# A nanobody against an alphaproteobacterial 2Fe-2S ferredoxin

The target is a 2Fe-2S ferredoxin from Alphaproteobacteria, one of a family of small iron-sulfur electron carriers.

Target sequence: MLRKIKVTFIINDEEERTVEAPIGLSILEIAHSNDLDLEGACEGSLACATCHVMLEEEFYNKLKKPTEAEEDMLDLAFGLTDTSRLGCQIILTEELDGIKVRLPSATRNIKL

The site consists mostly of loops, including the target's N-terminus and its stretches Ile23 to Ser26, Glu43 to Leu46 and Ile91 to Glu94. Helices contribute residues such as Glu29, Cys88 and Gln89.

Starting nanobody: EVQLVESGGGLVQAGGSLRLSCVASGINLPLERLAWYRQPPGNERDWVATIFGENPVYADSVKGRFTVSRDNAKNTLYLQMNSLEPEDTATYYCWDSGNDIWGQGTLVTVSS

Computed backbone of the complex, before any changes:
Amino acid sequence: MLRKIKVTFIINDEEERTVEAPIGLSILEIAHSNDLDLEGACEGSLACATCHVMLEEEFYNKLKKPTEAEEDMLDLAFGLTDTSRLGCQIILTEELDGIKVRLPSATRNIKL
Amino acid sequence: EVQLVESGGGLVQAGGSLRLSCVASGINLPLERLAWYRQPPGNERDWVATIFGENPVYADSVKGRFTVSRDNAKNTLYLQMNSLEPEDTATYYCWDSGNDIWGQGTLVTVSS
């Protein structure tokens, strides 16, 4: 029915989980529908940084640049890298097929 | 019960414009979980556009011509379609991914 792409989540730097996901959903929505431990306390409202993920440079460069609001919220995340984004702001498109999304360690997903 | 009702479709000449509406009813449905899809006659439904937070994302085929927006006071998601082409002919749907609910669709026909 819907077109799907492959998304691989890297959990705790040890486990990889590959799922097929419809285009048009956010990484946060995909993680929740597959029971992955990506928080998202504000449910994508840009009021928190608990959906912080890290990407490979190839895919990071394909995304639209984060808005000022996303950048401000990312500044609150622990363990930022040059490829950090909020998972609620990454919408799957066909060009992202094969994207790998690194979840922060469980000890870094704890809300303050 | 969540219900989505699309409207605004019709017959338009190539180069013309239409604005579609998707009115959401039911319990506190966040509009950020809605997206626009379309189904050309005899084909699969294709993703068109999503707005999540402040970051709208569009399929390549409509980029620069379509604009998604929302009016939270009216609980309505909009799709402004400009520079319409015959290839845009389709039934347009909004979709709530969280509840897997589609509207009934609104037909857009673009004549050459």
């Amino acid at each position: 029915m819907l077109r799907k792409i492959k998304v691989t989540f890297i959990i705790n730097d040890e486990e990889e989980r590959t799922v097929e996901a419809p285009i048009g959903l956010s990484i946060l929505e995909i993680a929740h529908s597959n029971d992955l431990d990506l928080e998202g306390a504000c449910e994508g409202s840009l009021a928190c940084a608990t959906c912080h993920v890290m990407l490979e440079e190839e895919f990071y460069n394909k995304l639209k640049k984060p808005t000022e609001a996303e950048e401000d919220m990312l500044d609150l995340a622990f363990g930022l890298t040059d490829t950090s984004r909020l998972g609620c702001q990454i919408i799957l498109t066909e060009e992202l097929d094969g994207i790998k999304v690194r979840l922060p360690s469980a000890t870094r997903n704890i809300k303050l | 019960e969540v219900q989505l009702v699309e409207s605004g479709g019709g017959l338009v000449q190539a180069g013309g414009s239409l604005r579609l509406s998707c009115v959401a009813s039911g319990i506190n449905l966040p509009l950020e979980r809605l997206a626009w899809y379309r189904q050309p006659p005899g084909n699969e439904r294709d993703w068109v556009a999503t707005i999540f937070g402040e970051n709208p994302v569009y399929a390549d085929s409509v980029k620069g011509r379509f604009t998604v927006s929302r009016d939270n006071a009216k609980n309505t998601l909009y799709l402004q379609m400009n520079s319409l082409e015959p290839e845009d002919t389709a039934t347009y749907y909004c979709w709530d991914s969280g509840n897997d609910i589609w509207g009934q669709g609104t037909l857009v026909t673009v004549s050459s």

All structures and binding changes here come from computer prediction, and none is measured. Residues are numbered sequentially along each chain, not by an antibody scheme. Each candidate makes swaps in the baseline, the best binder so far. The first baseline is the starting nanobody, which the model cannot place on the target with confidence.

## CDR2 and the base of CDR3

The first candidate combines T50D and E54S in CDR2 with S97D in CDR3, where no old contacts can be assigned. Predicted binding deteriorates versus the baseline. The placement stays uncertain, so contacts offer no explanation.

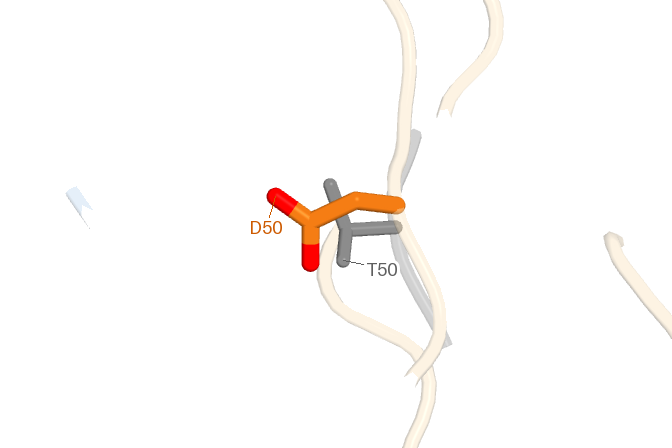
T50D has no target residue near enough to draw; close-ups show old side chains in gray, new ones in orange and target residues in blue. The close-ups each come from a single predicted structure, whose polar contacts are dashed; the text goes by what most predictions agree on, which may be fewer bonds.

T50S, G53Y and S97G start from the same unplaced binder, trimming two side chains and adding a ring. Together they appear to impair predicted binding. Again there is no reliable pose to interpret, and the starting sequence stays.

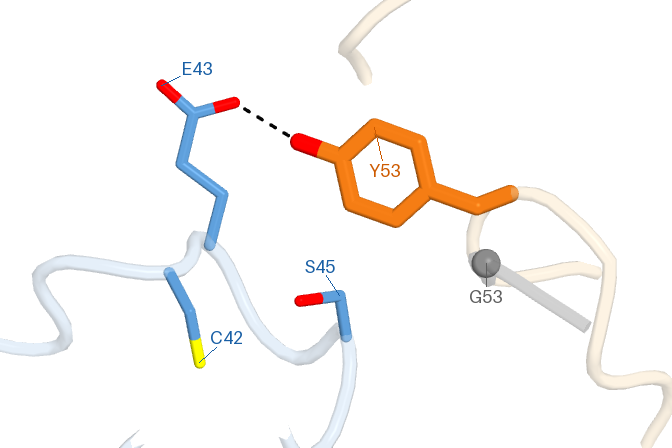
G53Y is shown with target Cys42, Glu43 and Ser45.

F52M exchanges a rigid CDR2 ring, whose contacts are unknown, for a flexible hydrophobic chain. If you make this swap, predicted binding goes up. A credible pose emerges, with binder Met52 against target Ile91, perhaps because methionine adapts to a space that phenylalanine fits poorly. This candidate becomes the baseline.

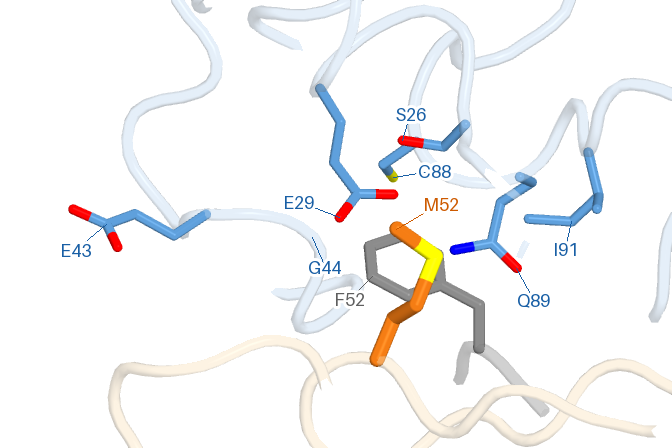
F52M is shown with target residues including Cys88, Gln89 and Ile91.

E54D shortens an acidic CDR2 side chain that has no persistent contact with the target. The swap leaves the modelled complex about as stable as before. The aspartate finds no partner either, which probably explains the indifference, and it is not kept.

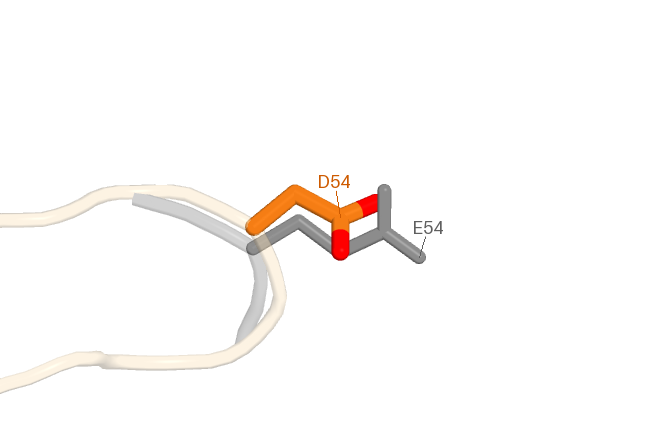
E54D is shown with no target residue close enough to draw.

Next come G53L and Y58H. Binder Gly53 makes no lasting contact, and Tyr58 only grazes target Lys64. Predicted binding holds roughly steady. The new leucine rests on target Ser45 and binder Met52 reaches target Gln89, but His58 has no steady partner and binder Trp95 leaves target Pro22. Gains and losses may cancel, and the baseline stands.

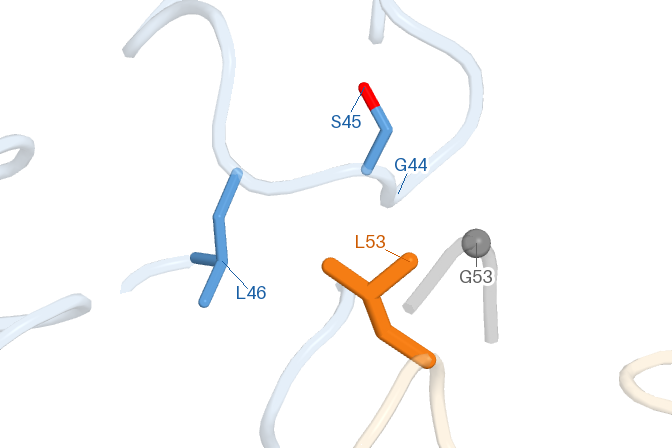
G53L is shown with target Gly44, Ser45 and Leu46.

W95I replaces the CDR3 tryptophan that lies against target Leu2, Pro22 and Leu25. It appears to weaken binding in the model, and the pose becomes uncertain. Isoleucine is also hydrophobic, so the likely loss is the broad ring that spans this nonpolar patch. The tryptophan stays.

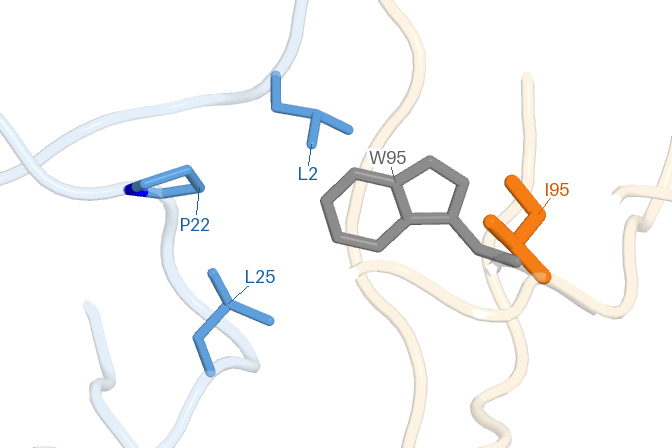
W95I is shown with target Leu2, Pro22 and Leu25.

M52A shrinks the side chain touching target Ile91, while A59W enlarges one with no steady contact. With this pair, predicted binding goes up sharply, and both swaps enter the baseline.

Binder Ala52 touches target Gln89 as well as Ile91. Binder Thr50 gains contact with Ile91 as Trp47 loses it, and binder Glu32 settles on target Gly44 and Ser45. A smaller residue at 52 may let the loops sit closer. Trp59 has no steady partner in this pose, but neither swap is tested alone, so the credit cannot be divided.

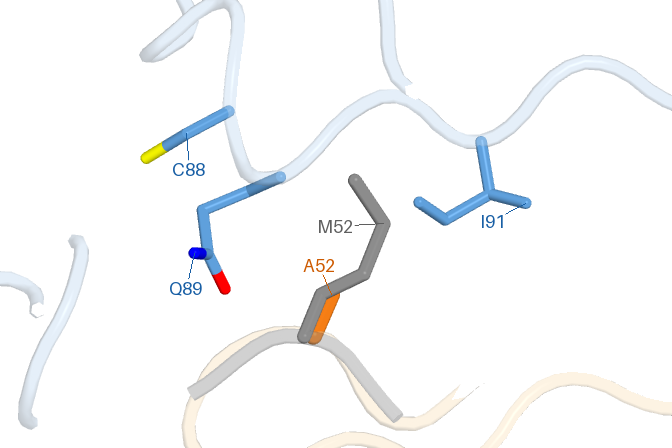
M52A is shown with target Cys88, Gln89 and Ile91.

## The CDR1 and CDR2 rim

P30S and E32D alter CDR1, where binder Pro30 rests on target Glu43 and binder Glu32 on target Gly44 and Ser45. The pair strongly destabilizes the predicted complex and is dropped.

Neither new residue holds a contact, and the pose shifts. Binder Arg33 gains a salt bridge and Ser97 a hydrogen bond, both with target Glu29. However, binder Ala52 leaves target Gln89 and Ile91, and binder Trp95 leaves target Leu2. The new polar bonds apparently cannot repay the lost packing.

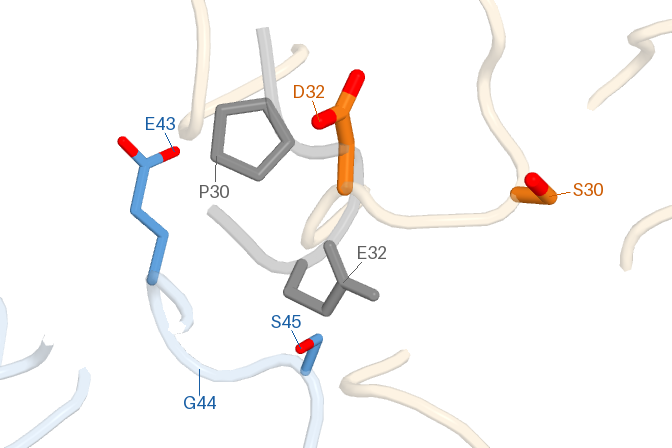
E32D and P30S are shown with target Glu43, Gly44 and Ser45.

E54D returns in the current baseline, where binder Glu54 just brushes target Ala69. Predicted binding is essentially unchanged. The aspartate skims target Leu46 and Ala69, suggesting that the length of this acid matters little at the rim. The glutamate remains.

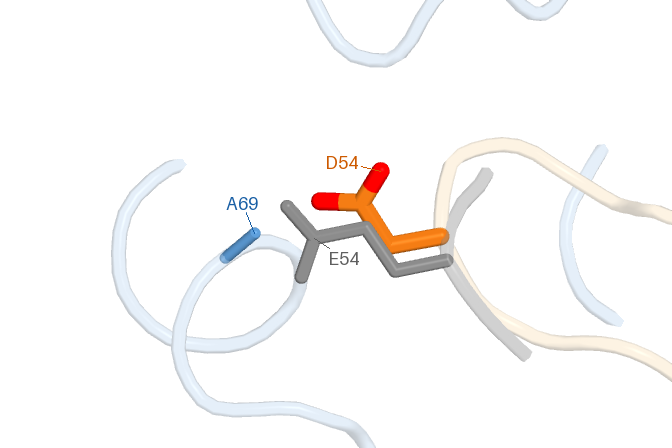
E54D is shown with target Ala69.

G53I and N55R add bulk and positive charge to CDR2. Binder Gly53 lightly touches target Leu46 and Gln89, and binder Asn55 lies on target Thr67. The swaps appear to impair predicted binding and are not kept.

The isoleucine packs against target Ser45 and Leu46, while the arginine contacts target Lys64 and Thr67 and hydrogen-bonds to the Lys65 backbone. Yet that arginine also approaches target Arg85, and binder Lys63 nears target Lys64. Charge repulsion, along with lost packing by binder Glu32 and Arg33, may outweigh the added contacts.

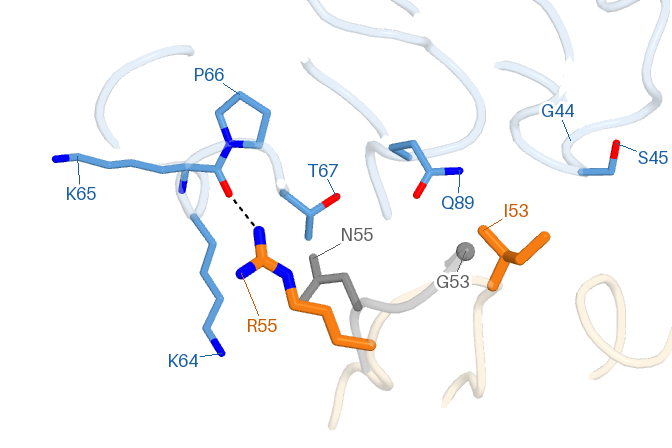
N55R and G53I are shown with target residues including Ser45, Lys64, Lys65 and Thr67.

P30M replaces the proline on target Glu43, and E54Y replaces the glutamate at the edge of target Ala69. If you make both, predicted binding falls steeply and no dependable pose remains. Both candidates lacking binder Pro30 fare badly, so its rigidity may help shape CDR1, though each carries a second swap. The baseline holds.

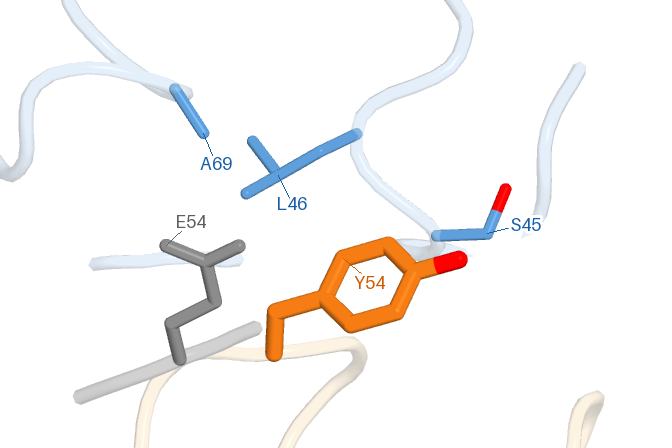
E54Y is shown with target Ser45, Leu46 and Ala69.

## Where CDR3 meets the other loops

T50N and S97D change adjacent parts of the interface. Binder Thr50 hydrogen-bonds to the backbone of target Gly24 and packs against Ile91, while binder Ser97 touches target Leu25. The modelled complex is greatly destabilized, and the model can no longer place the binder. Asparagine lacks threonine's methyl group, and the aspartate would bring negative charge near target Glu29. Either could hurt, and neither is kept.

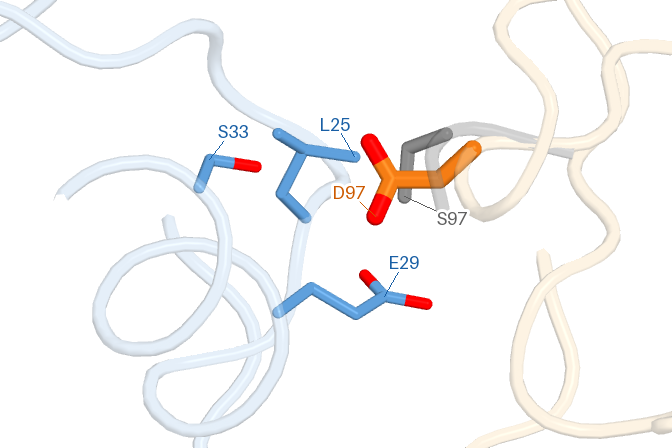
S97D is shown with target Leu25, Glu29 and Ser33.

L31N, P56T and S97Y span all three loops. Binder Leu31 has no stable partner, Pro56 makes a backbone hydrogen bond to target Lys64, and binder Ser97 lies on target Leu25. Predicted binding improves, and all three swaps join the baseline.

In the shifted pose, binder Tyr97 packs against target Leu25, Glu29 and Ile91 and hydrogen-bonds to the Gly24 backbone. Binder Asn31 meets target Leu46, and binder Thr56 preserves the bond to target Lys64. Binder Glu32 loses its packing, but Arg33 forms a salt bridge with target Glu29 and hydrogen bonds to Ser26 and the Cys88 backbone. Tyrosine, with its broad ring and polar tip, plausibly suits this mixed surface, although its effect is not isolated.

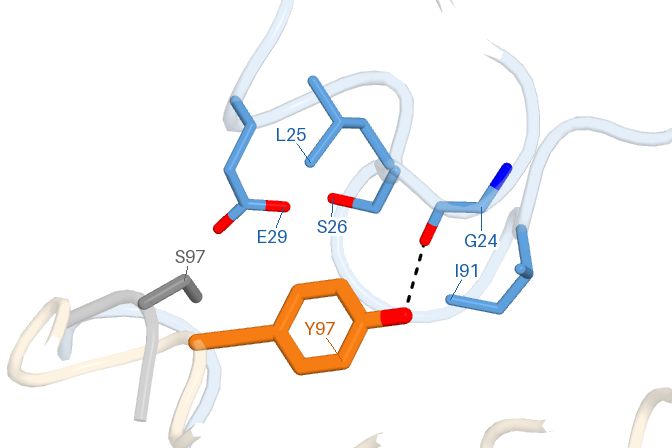
S97Y is shown with target Gly24, Leu25, Ser26, Glu29 and Ile91.

N31D, Y97A and G98D remove that ring and add two acids. Binder Asn31 sits on target Leu46, and binder Gly98 is in faint contact with target Glu43. The combination appears to impair predicted binding severely and is discarded.

The new Asp31, Ala97 and Asp98 merely graze target Ser45, Glu29 and Glu43, respectively. Binder Arg33 loses its hydrogen bonds to target Ser26 and Cys88. Lost ring packing and extra negative charge by an acidic surface are likely costs, which new backbone bonds from binder Thr50 and Asn55 do not offset.

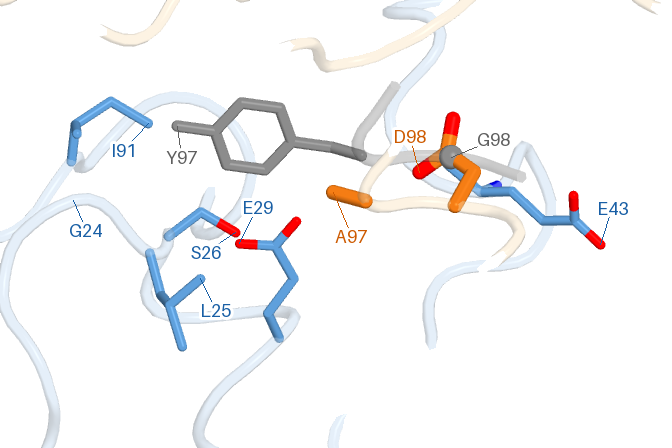
Y97A and G98D are shown with target residues including Leu25, Glu29, Glu43 and Ile91.

T50V removes the hydroxyl from the threonine on target Ile91, and G98E replaces the glycine beside target Glu43. With these swaps, predicted binding drops heavily and the pose is unresolved. Valine preserves threonine's shape, so the missing hydroxyl, the added acid or the loss of glycine's flexibility could be responsible. The baseline is unchanged.

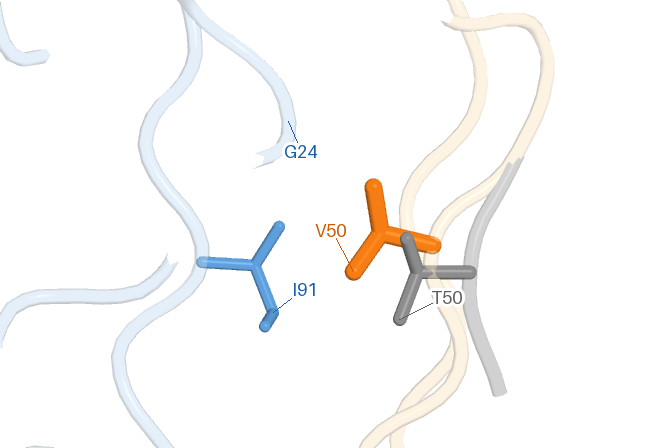
T50V is shown with target Gly24 and Ile91.

Next are R33Y, A52N and G98M. Binder Arg33 pairs with target Glu29, bonds to Ser26 and Cys88, and packs on Gly44 and Cys88. Binder Ala52 and Gly98 lightly touch target Gln89 and Glu43, respectively. The set greatly destabilizes the predicted complex and is not adopted.

The new tyrosine keeps both hydrogen bonds, the asparagine adds one to the target Cys88 backbone, and the methionine hardly engages. But the salt bridge is gone, and binder Tyr97 loses target Gly24 and Ile91. Extra hydrogen bonds seem a poor substitute for that charge pair and packing.

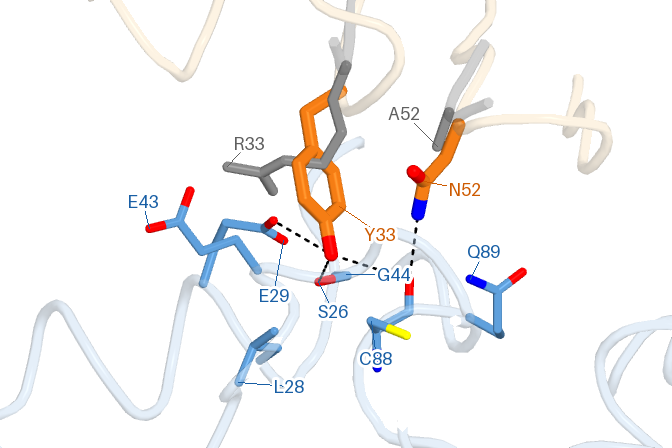
R33Y and A52N are shown with target residues including Ser26, Glu29, Gly44 and Cys88.

T50F, T56E and Y97H change the binder's threonine on target Ile91, its backbone link to target Lys64, and its ring across target Leu25, Glu29 and Ile91. Predicted binding deteriorates sharply, with no trustworthy pose to inspect. Phenylalanine may crowd the interface and histidine may lack tyrosine's reach. None of the three is kept.

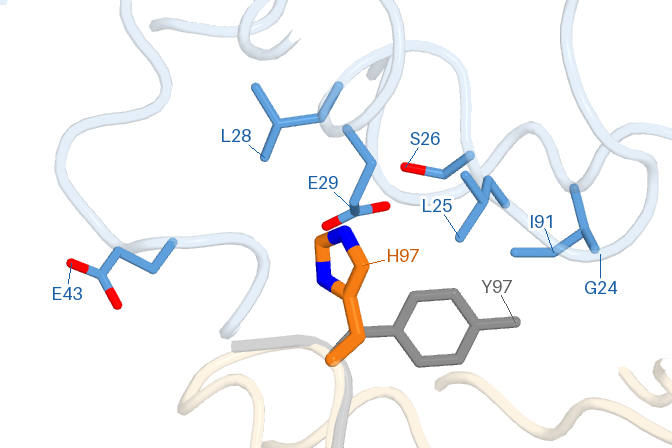
Y97H is shown with target residues including Gly24, Leu25, Glu29 and Ile91.

Y97N and G98V replace the same ring and the glycine next to target Glu43. They appear to weaken predicted binding, so the baseline stays. Binder Asn97 retains only target Leu25, and binder Val98 skims target Glu29. As the pose shifts, binder Tyr37 gains target Leu2 and Ile23, but binder Arg33 loses its bonds to target Ser26 and Cys88. The ring may therefore help hold the arginine in position.

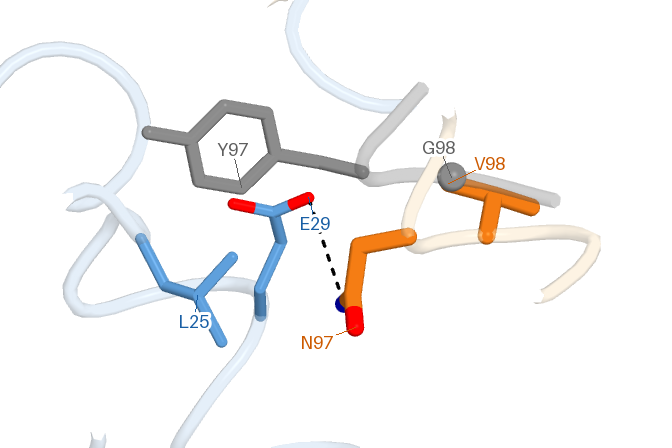
Y97N and G98V are shown with target Leu25 and Glu29.

## The assembled interface

The best design carries L31N, F52A (by way of methionine), P56T, A59W and S97Y. It has a confidently modelled interface and far better predicted binding than the start.

Final nanobody: EVQLVESGGGLVQAGGSLRLSCVASGINLPNERLAWYRQPPGNERDWVATIAGENTVYWDSVKGRFTVSRDNAKNTLYLQMNSLEPEDTATYYCWDYGNDIWGQGTLVTVSS

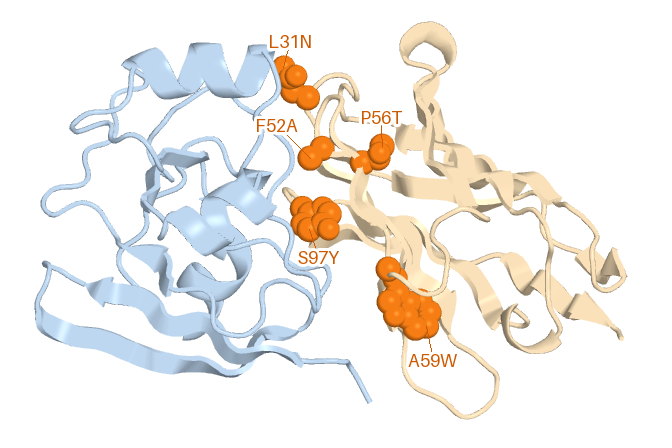
The final complex shows the target in pale blue, the binder in pale orange and the side chains that differ from the start as orange spheres.

## What this target wants

The predictions favor covering the target's nonpolar surface around Leu25 and Ile91. Binder Trp95 and Tyr97 share Leu25, while binder Trp47, Thr50, Val57 and Tyr97 gather around Ile91. A broad ring is preferred at 95, as a single swap shows, and apparently a tyrosine at 97, where it also bonds to the target Gly24 backbone.

Beside this patch, the models favor arginine at binder position 33, pairing with target Glu29 and bonding to Ser26 and Cys88. Around the edge, binder Asn31 touches target Leu46, Trp59 rests on target Arg3, and binder Glu44 and Thr56 make backbone hydrogen bonds with target Leu2 and Lys64. Binder Asp60 remains near target Glu94, a possible repulsion that is untested.

The predictions also favor a compact residue at binder position 52 and keeping Pro30, Thr50 and Gly98, though that evidence comes mostly from combined swaps. Position 54 accepts either acid. Avoid adding acids near target Glu29 and Glu43, positive charge near target Lys64 and Arg85, or rim contacts that come at the expense of the central packing.